Scientist: What is the target?

Colleague: YbeY, a bacterial endoribonuclease. The site spans part of its sheet and the neighboring helices and loops.

Scientist: The target sequence is: MAVLIKNSQRLMKLNRSAIARVTGELLASLKLDDRDLSILLVDDRKIAVMNRDFFGKDRPTNVISFSYLDGMPGEAVGDIIISVERADDEAREADIPFYERLFGLIVHGLVHIMGYDHVKGASEARKMRYREKKLMGLVLEHPVFRALVE

The starting minibinder is: MEFTPEELLEIIREANKEIFGDLLGDAAKRHGLKRIIKAVKKYGIRTPEEVVEVWLEELKKFAYE

Backbone model:
């Protein structure tokens, strides 16, 4: 298994190995450590194009994920595309560390890959929030994450 | 002008480069290929542009905000 970080933005210098390590532990907790995962770091302009093409919304969003969980064995379980601009703006608005928001978006994408979808109703939204909270707890306690935000 | 499965995959690879800067992985490129082959045959799809439209529609089914 590998967490593959692809960088397509120059707005922020990011510790890609730390992102991959913490994310790898999230995959292990989900029993997905035998699958690859791609995380694609983009700017607002690139993700706005994707948001238009896939959701009909001509504006940036913070994260888009593609689930291949039911796809072919031995291939990646998903792609998670994150706008670092949106993540940075949202982190500043919430007065939290950038990496805390970034991993919040990664966790959101992973929960979608696992088949949870908050738009299907209140019960499904509650399950998704619960799962996000559990995974985010693992992030906040991880020593590599703590080193990123100190 | 019919497309082999290999030709369809090459069209999809090129579209990934142009649309997404080669960011999406191999799973995204292969996802839905069987459905694309069926659509090409059933509807007489003859252009790479039409193939890309089908690929994006199949990919959209697995995209989440």
């Amino acid at each position: 298994m590998a967490v593959l970080i692809k960088n397509s933005q120059r707005l922020m210098k990011l510790n890609r190995s730390a992102i991959a390590r913490v994310t790898g532990e999230l995959l292990a907790s989900l029993k997905l450590d035998d699958r690859d995962l791609s995380i694609l770091l983009v700017d607002d302009r690139k993700i706005a194009v994707m948001n238009r093409d896939f959701f009909g919304k001509d504006r940036p969003t913070n994260v888009i994920s593609f689930s291949y969980l039911d796809g072919m064995p031995g291939e990646a379980v998903g792609d998670i595309i994150i706008s670092v601009e949106r993540a940075d703006d949202e982190a500043r608005e919430a007065d939290i560390p950038f990496y805390e928001r970034l991993f919040g978006l990664i966790v959101h994408g992973l929960v979608h890959i696992m088949g949870y979808d908050h738009v299907k109703g209140a019960s499904e939204a509650r399950k998704m929030r619960y799962r996000e909270k559990k995974l985010m707890g693992l992030v906040l306690e991880h020593p590599v994450f703590r080193a990123l935000v100190e | 002008m019919e497309f082999t499965p290999e030709e369809l995959l090459e069209i999809i690879r090129e579209a990934n480069k142009e649309i997404f800067g080669d960011l999406l992985g191999d799973a995204a490129k292969r996802h839905g290929l069987k459905r694309i082959i069926k659509a090409v045959k059933k509807y007489g799809i003859r252009t790479p542009e039409e193939v890309v439209e089908v690929w994006l529609e199949e990919l959209k089914k697995f995209a989440y905000e």

Colleague: All structures and outcomes here are computed, not measured, with each swap's effect inferred from a predicted complex. Swaps are made in the binder, always on the working design, the best so far.

Scientist: Would the binder be predicted to bind better or worse after Ala28Arg/His31Leu?

Colleague: Neither, it should be similar, so the starting design stays. Both second-helix positions lose their packing against target Tyr68, apparently at little net cost.

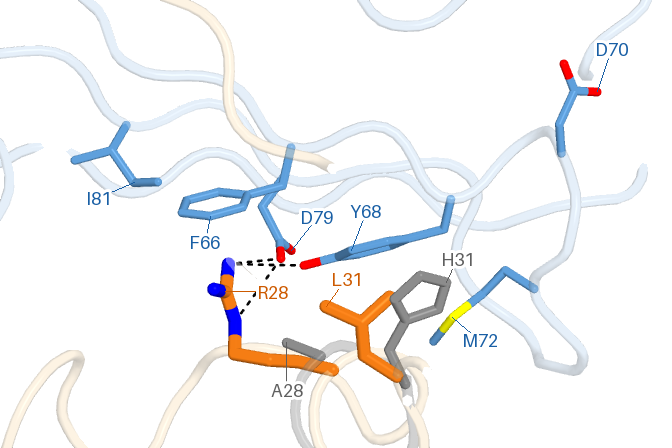
Ala28Arg/His31Leu near target Phe66, Tyr68 and Asp70, with old side chains gray, new ones orange and target residues blue. Throughout, dashed lines are the polar contacts of just the one model drawn; the text follows the consensus of the predictions, so the two can differ.

Scientist: Does Phe20Tyr/Leu56Ile cost us any predicted binding?

Colleague: No, it gains a great deal and becomes the working design. In the first helix, Tyr20 keeps phenylalanine's packing on target Met50 and Phe54, adds Val49 and Asp53, and hydrogen-bonds to that aspartate. Binder Ile56 rests on target Phe54 as leucine did. The new hydroxyl plausibly helps, though the swaps came together.

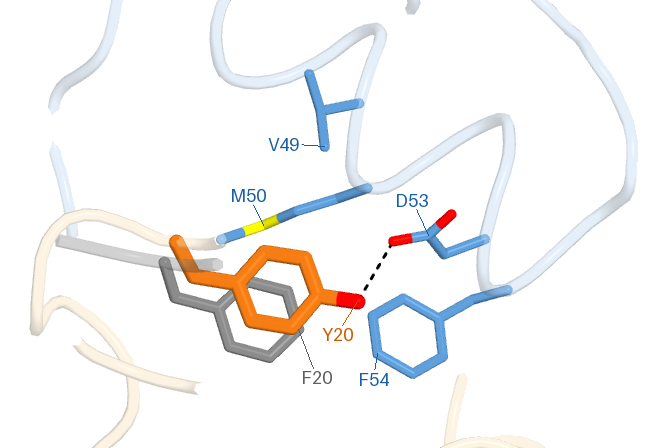
Phe20Tyr beside target Val49, Met50, Asp53 and Phe54.

Scientist: Does Leu23Met/Lys60Val show enhanced predicted affinity?

Colleague: No, diminished. In the loop after the first helix, Met23 keeps target Leu40 and Met50 and reaches Val42, but its backbone loses a hydrogen bond to target Lys6. Binder Val60 still meets target Phe54. Either swap could be responsible.

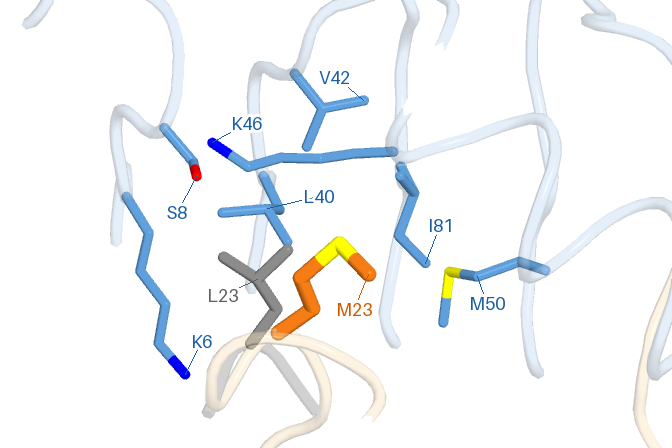
Leu23Met among target Lys6, Leu40, Val42 and Met50.

Scientist: Is Ile19Phe/Ile56Tyr/Glu65Lys an improvement or a regression in predicted binding?

Colleague: A large regression. The binder's terminal Glu65 has a salt bridge to target Lys57. Lysine gives that up and sits near target Arg59, so repulsion may outweigh its new hydrogen bonds. Binder Tyr56 adds a bond to target Asp53's backbone, while Phe19 only grazes the target.

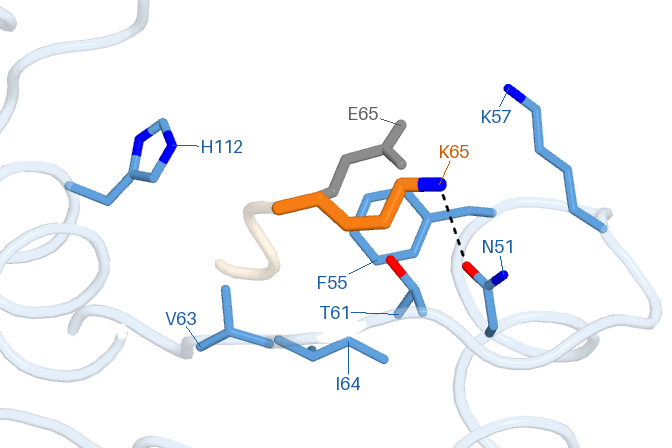
Glu65Lys near target Asn51, Phe55, Lys57 and Thr61.

Scientist: Is predicted binding diminished with Leu23Ala/Gly25Ser/Phe62Arg?

Colleague: No, it is enhanced, and all three carry forward. Little Ala23 still touches target Leu40 and Met50. Binder Ser25 hydrogen-bonds to target Asp79 through both backbone and side chain. Binder Arg62 retains the backbone pairing with target Ser67 and adds a salt bridge to Asp70. Giving these acids partners may explain the gain.

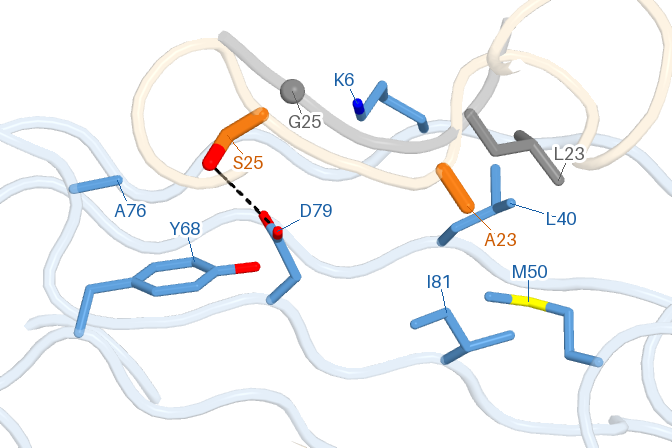
Leu23Ala/Gly25Ser near target Leu40, Met50 and Asp79.

Scientist: Should the binder do better or worse after Ile19Asn/Ala27Ser/Tyr64Met?

Colleague: Worse, by the prediction. Binder Met64 keeps its backbone pairing with target Ser65 but trades Asp117 for Tyr116, and neighboring Glu65 loses its backbone bond to target His112. Binder Ser27 gains a bond to target Ala76's backbone, and Asn19 stays peripheral. The tail may sit less well without its ring.

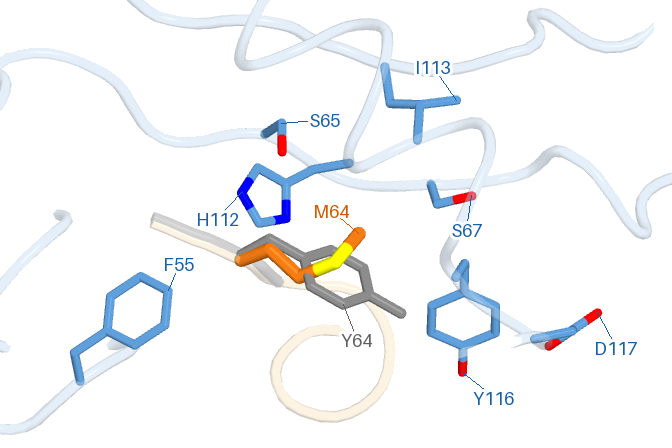
Tyr64Met near target Ser65, His112, Tyr116 and Asp117.

Scientist: Does Ile12Phe cost anything in modelled binding?

Colleague: No, it gains, and we keep it. Neither side chain makes lasting contact with the target, though binder His31 returns to target Tyr68. The effect may be indirect, perhaps through the binder's own helix packing.

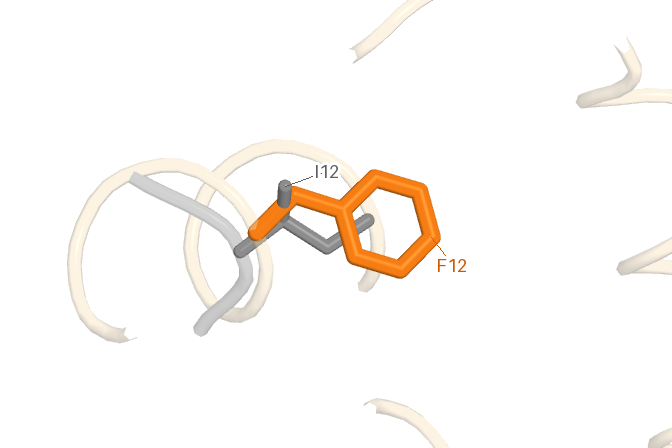
Ile12Phe, with no target residue close enough to draw.

Scientist: Is affinity expected to rise with Ala23Leu/Glu65Arg?

Colleague: No, to fall sharply. Binder Leu23 regains the backbone bond to target Lys6 and exchanges Ile81 for Val42. Binder Arg65, like lysine earlier, loses the bridge to target Lys57 and approaches Arg59. Positive charge again looks unwelcome, although it is not tested alone.

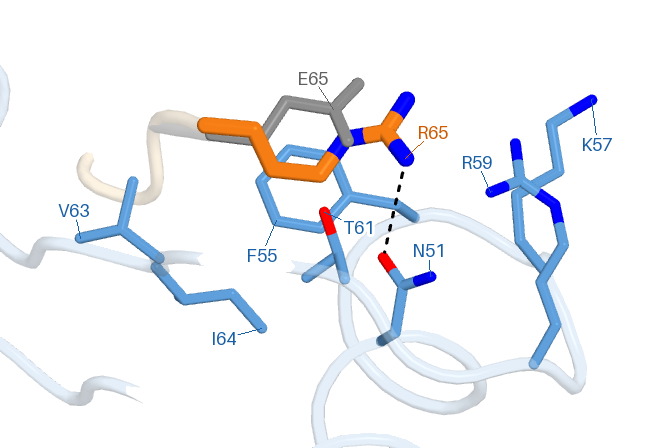
Glu65Arg near target Phe55, Lys57 and Arg59.

Scientist: Is Arg30Tyr/Lys60Val/Glu65Ile a predicted improvement or regression?

Colleague: A regression. Binder Ile65 still lies against target Phe55 but cannot bridge to Lys57. Binder Tyr30 loses arginine's faint contact with target Glu75, and Val60 stays on target Phe54. Both designs containing Val60 lose ground, but other swaps cloud its role.

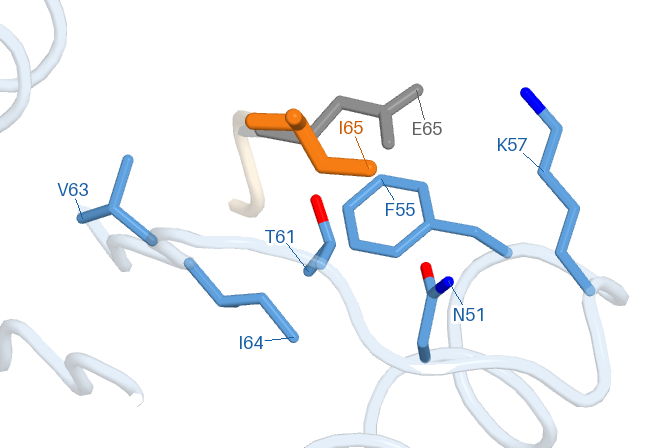
Glu65Ile near target Asn51, Phe55 and Lys57.

Scientist: Does modelled binding weaken with His31Ala/Ala63Leu/Tyr64Phe?

Colleague: Yes, greatly, and the binder has no reliable placement, so the new contacts are unknown. Previously, its His31 met target Tyr68, its Ala63 nestled against target Phe55 and Phe66, and its Tyr64 lay on target His112 and Asp117. Leucine might crowd alanine's niche, but that is a guess.

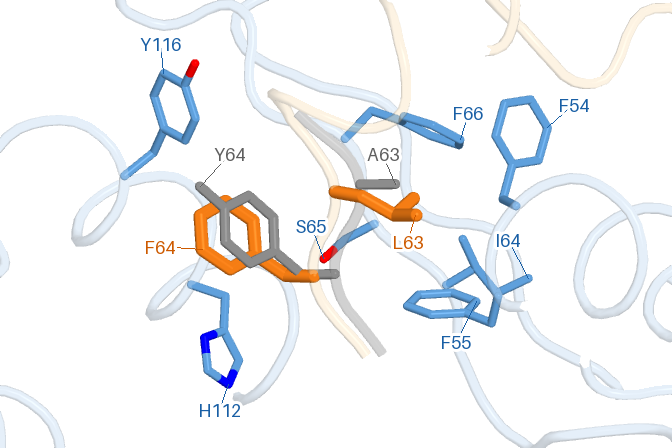
Ala63Leu/Tyr64Phe near target Phe55, Phe66 and His112.

Scientist: Would predicted binding be better or worse after Tyr20Ile?

Colleague: Much worse. Isoleucine holds none of tyrosine's contacts with target Val49, Met50, Asp53 and Phe54, and the binder's adjoining loop loses packing too. This lone swap suggests tyrosine is an anchor, with a reach and hydroxyl that isoleucine lacks.

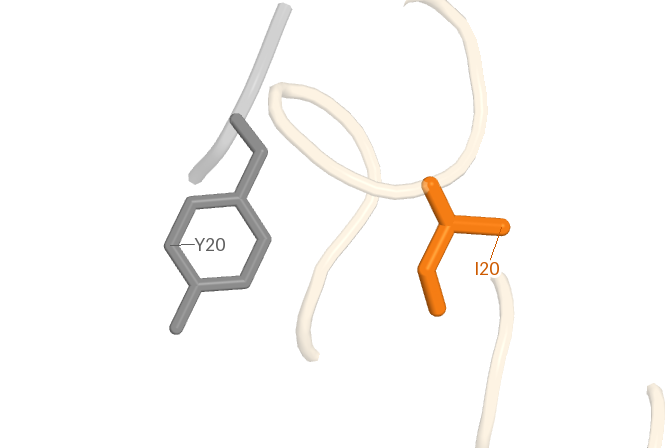
Tyr20Ile, with the old binder overlaid on the new pose and no target residue near enough to draw.

Scientist: Is there a predicted binding cost to Tyr20Phe/Ser25Thr/His31Val?

Colleague: Yes, a heavy one. Binder Phe20 moves from the target helix to Phe66, and binder Thr25 touches target Ser38 instead of bonding to Asp79. Binder Val31 keeps target Tyr68. Losing the hydrogen bonds to both aspartates probably matters.

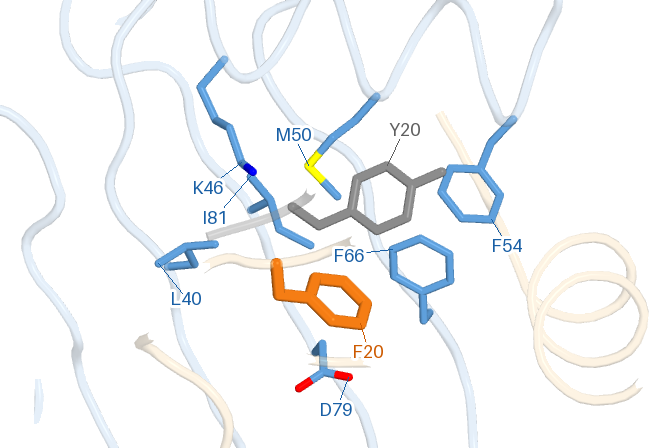
Tyr20Phe near target Met50, Phe54 and Phe66.

Scientist: Does Ile19Arg/Glu65Asn enhance predicted affinity?

Colleague: No, it is comparable, so the working design stands. Binder Arg19 gains a salt bridge to target Asp53, while Asn65 stays on target Phe55 but loses the Lys57 bridge and the backbone bond to His112. These might cancel, or neither might matter much.

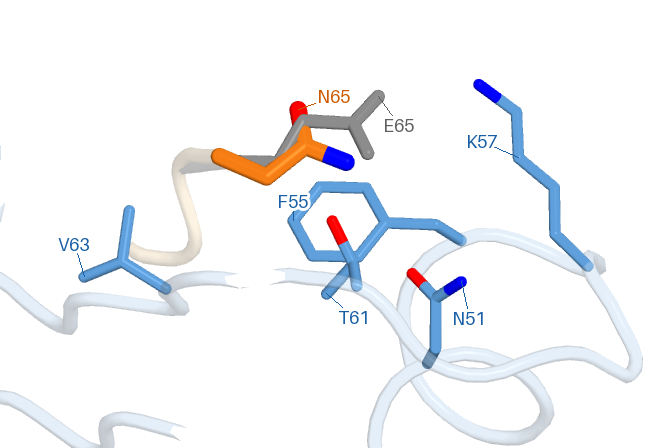
Glu65Asn near target Asn51, Phe55 and Lys57.

Scientist: Is Ala27Met/Ile56Ser/Glu65Asp modelled as an improvement or a regression?

Colleague: A large regression, and the binder shifts position. Its Met27 leaves target Tyr68, and its Ser56 leaves target Phe54. Binder Asp65 preserves the bridge to target Lys57, so I suspect the lost nonpolar packing more.

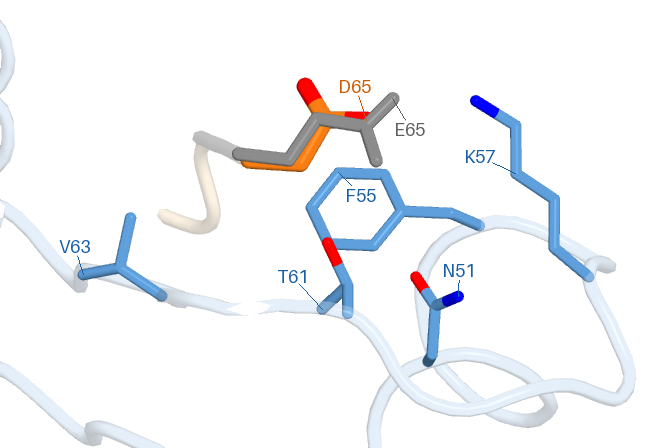
Glu65Asp near target Asn51, Phe55 and Lys57.

Scientist: Is binding expected to diminish with Asp22Asn/Ala23Gln/Leu59Val?

Colleague: Yes, severely, and no dependable complex emerges. Beforehand, binder Asp22 has a backbone bond to target Lys6, binder Ala23 touches target Leu40, Met50 and Ile81, and binder Leu59 meets target Phe54. Polar glutamine may suit that greasy patch poorly, but the cause is unresolved.

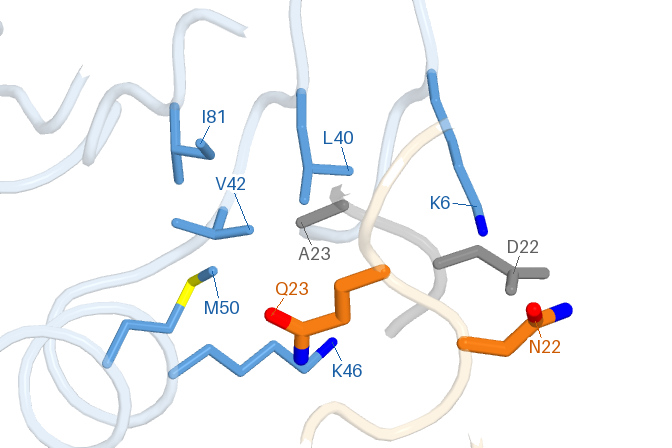
Asp22Asn/Ala23Gln near target Lys6, Leu40, Met50 and Ile81.

Scientist: Better or worse predicted binding after Lys29Gly/Ile36Val/Glu65Asn?

Colleague: Better, and this becomes the working design. Binder positions 29 and 36, in the second helix, have no stable target contact before or after. Binder Asn65 keeps target Phe55 and the backbone bond to His112 but loses those to Lys57 and His108, while binder His31 gains a hydrogen bond to target Asp70. The contacts don't fully explain the gain, but the terminal salt bridge appears dispensable.

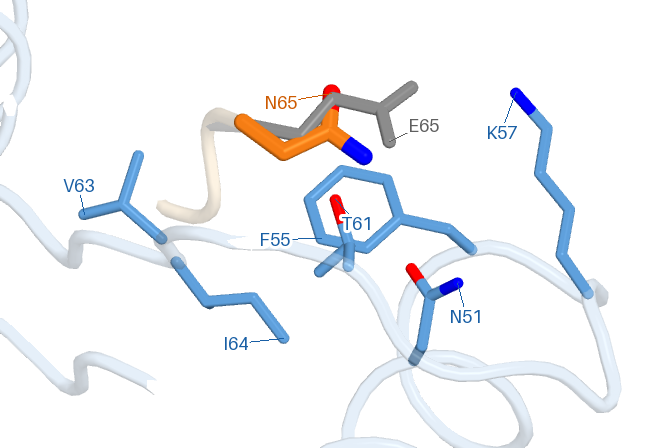
Glu65Asn beside target Phe55, Lys57 and Thr61.

Scientist: Does Ala28Val/Arg62Leu/Asn65Glu cost any predicted binding?

Colleague: Yes, a lot. Binder Glu65 recovers its bridge to target Lys57, and binder Val28 and Leu62 both touch target Tyr68. But target Asp70 loses both its salt bridge from binder Arg62 and its bond from binder His31, a plausible cause.

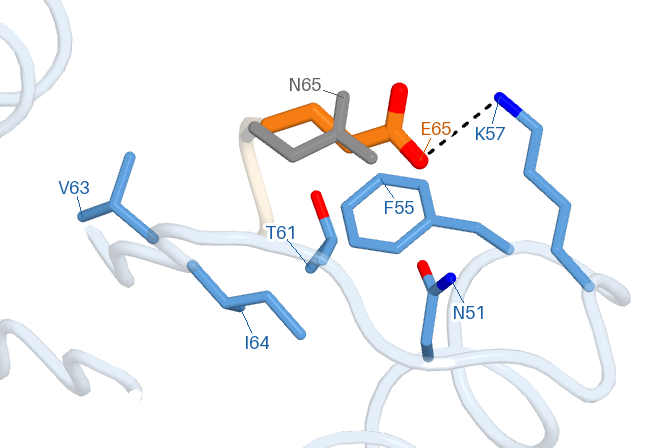
Asn65Glu near target Asn51, Phe55 and Lys57.

Scientist: Which design is best overall?

Colleague: The one carrying Ile12Phe/Phe20Tyr/Leu23Ala/Gly25Ser/Lys29Gly/Ile36Val/Leu56Ile/Phe62Arg/Glu65Asn. It is predicted to bind far better than the start, with a confidently modelled interface. Its sequence is: MEFTPEELLEIFREANKEIYGDALSDAAGRHGLKRVIKAVKKYGIRTPEEVVEVWIEELKKRAYN

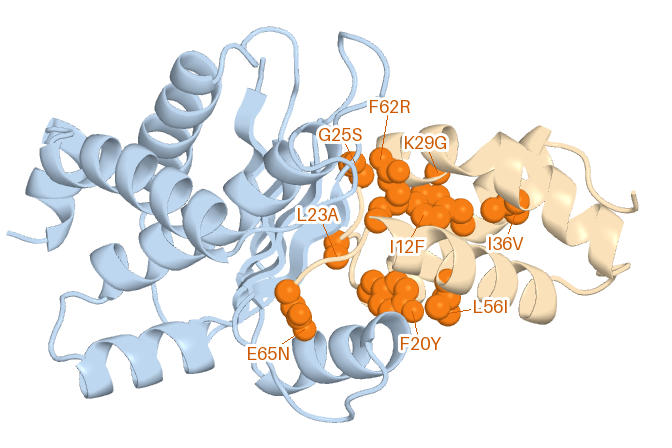
The final complex, with the target pale blue, the binder pale orange and side chains that differ from the start as orange spheres.

Scientist: So what does this target want from a binder?

Colleague: The predictions favor nonpolar packing with polar partners for the target's aspartates. The clearest case is tyrosine at binder position 20, lying on target Met50 and Phe54 and bonding to Asp53. Binder Ser25 serves target Asp79, and binder Arg62 and His31 serve target Asp70. Phenylalanine at binder position 12 helps from outside the interface.

The favored design has alanines at 23, 27, 28 and 63 against nonpolar and aromatic patches, with Ile56 and Leu59 on target Phe54. Its Arg62 and Tyr64 pair through their backbones with target Ser67 and Ser65, and its last residue can be asparagine or glutamate.

Above all, the predictions advise against replacing binder Tyr20. More tentatively, since those swaps came in groups, they disfavor positive charge at binder position 65, bulk at 23 or 63, serine at 56, and leaving target Asp70 or Asp79 without a partner.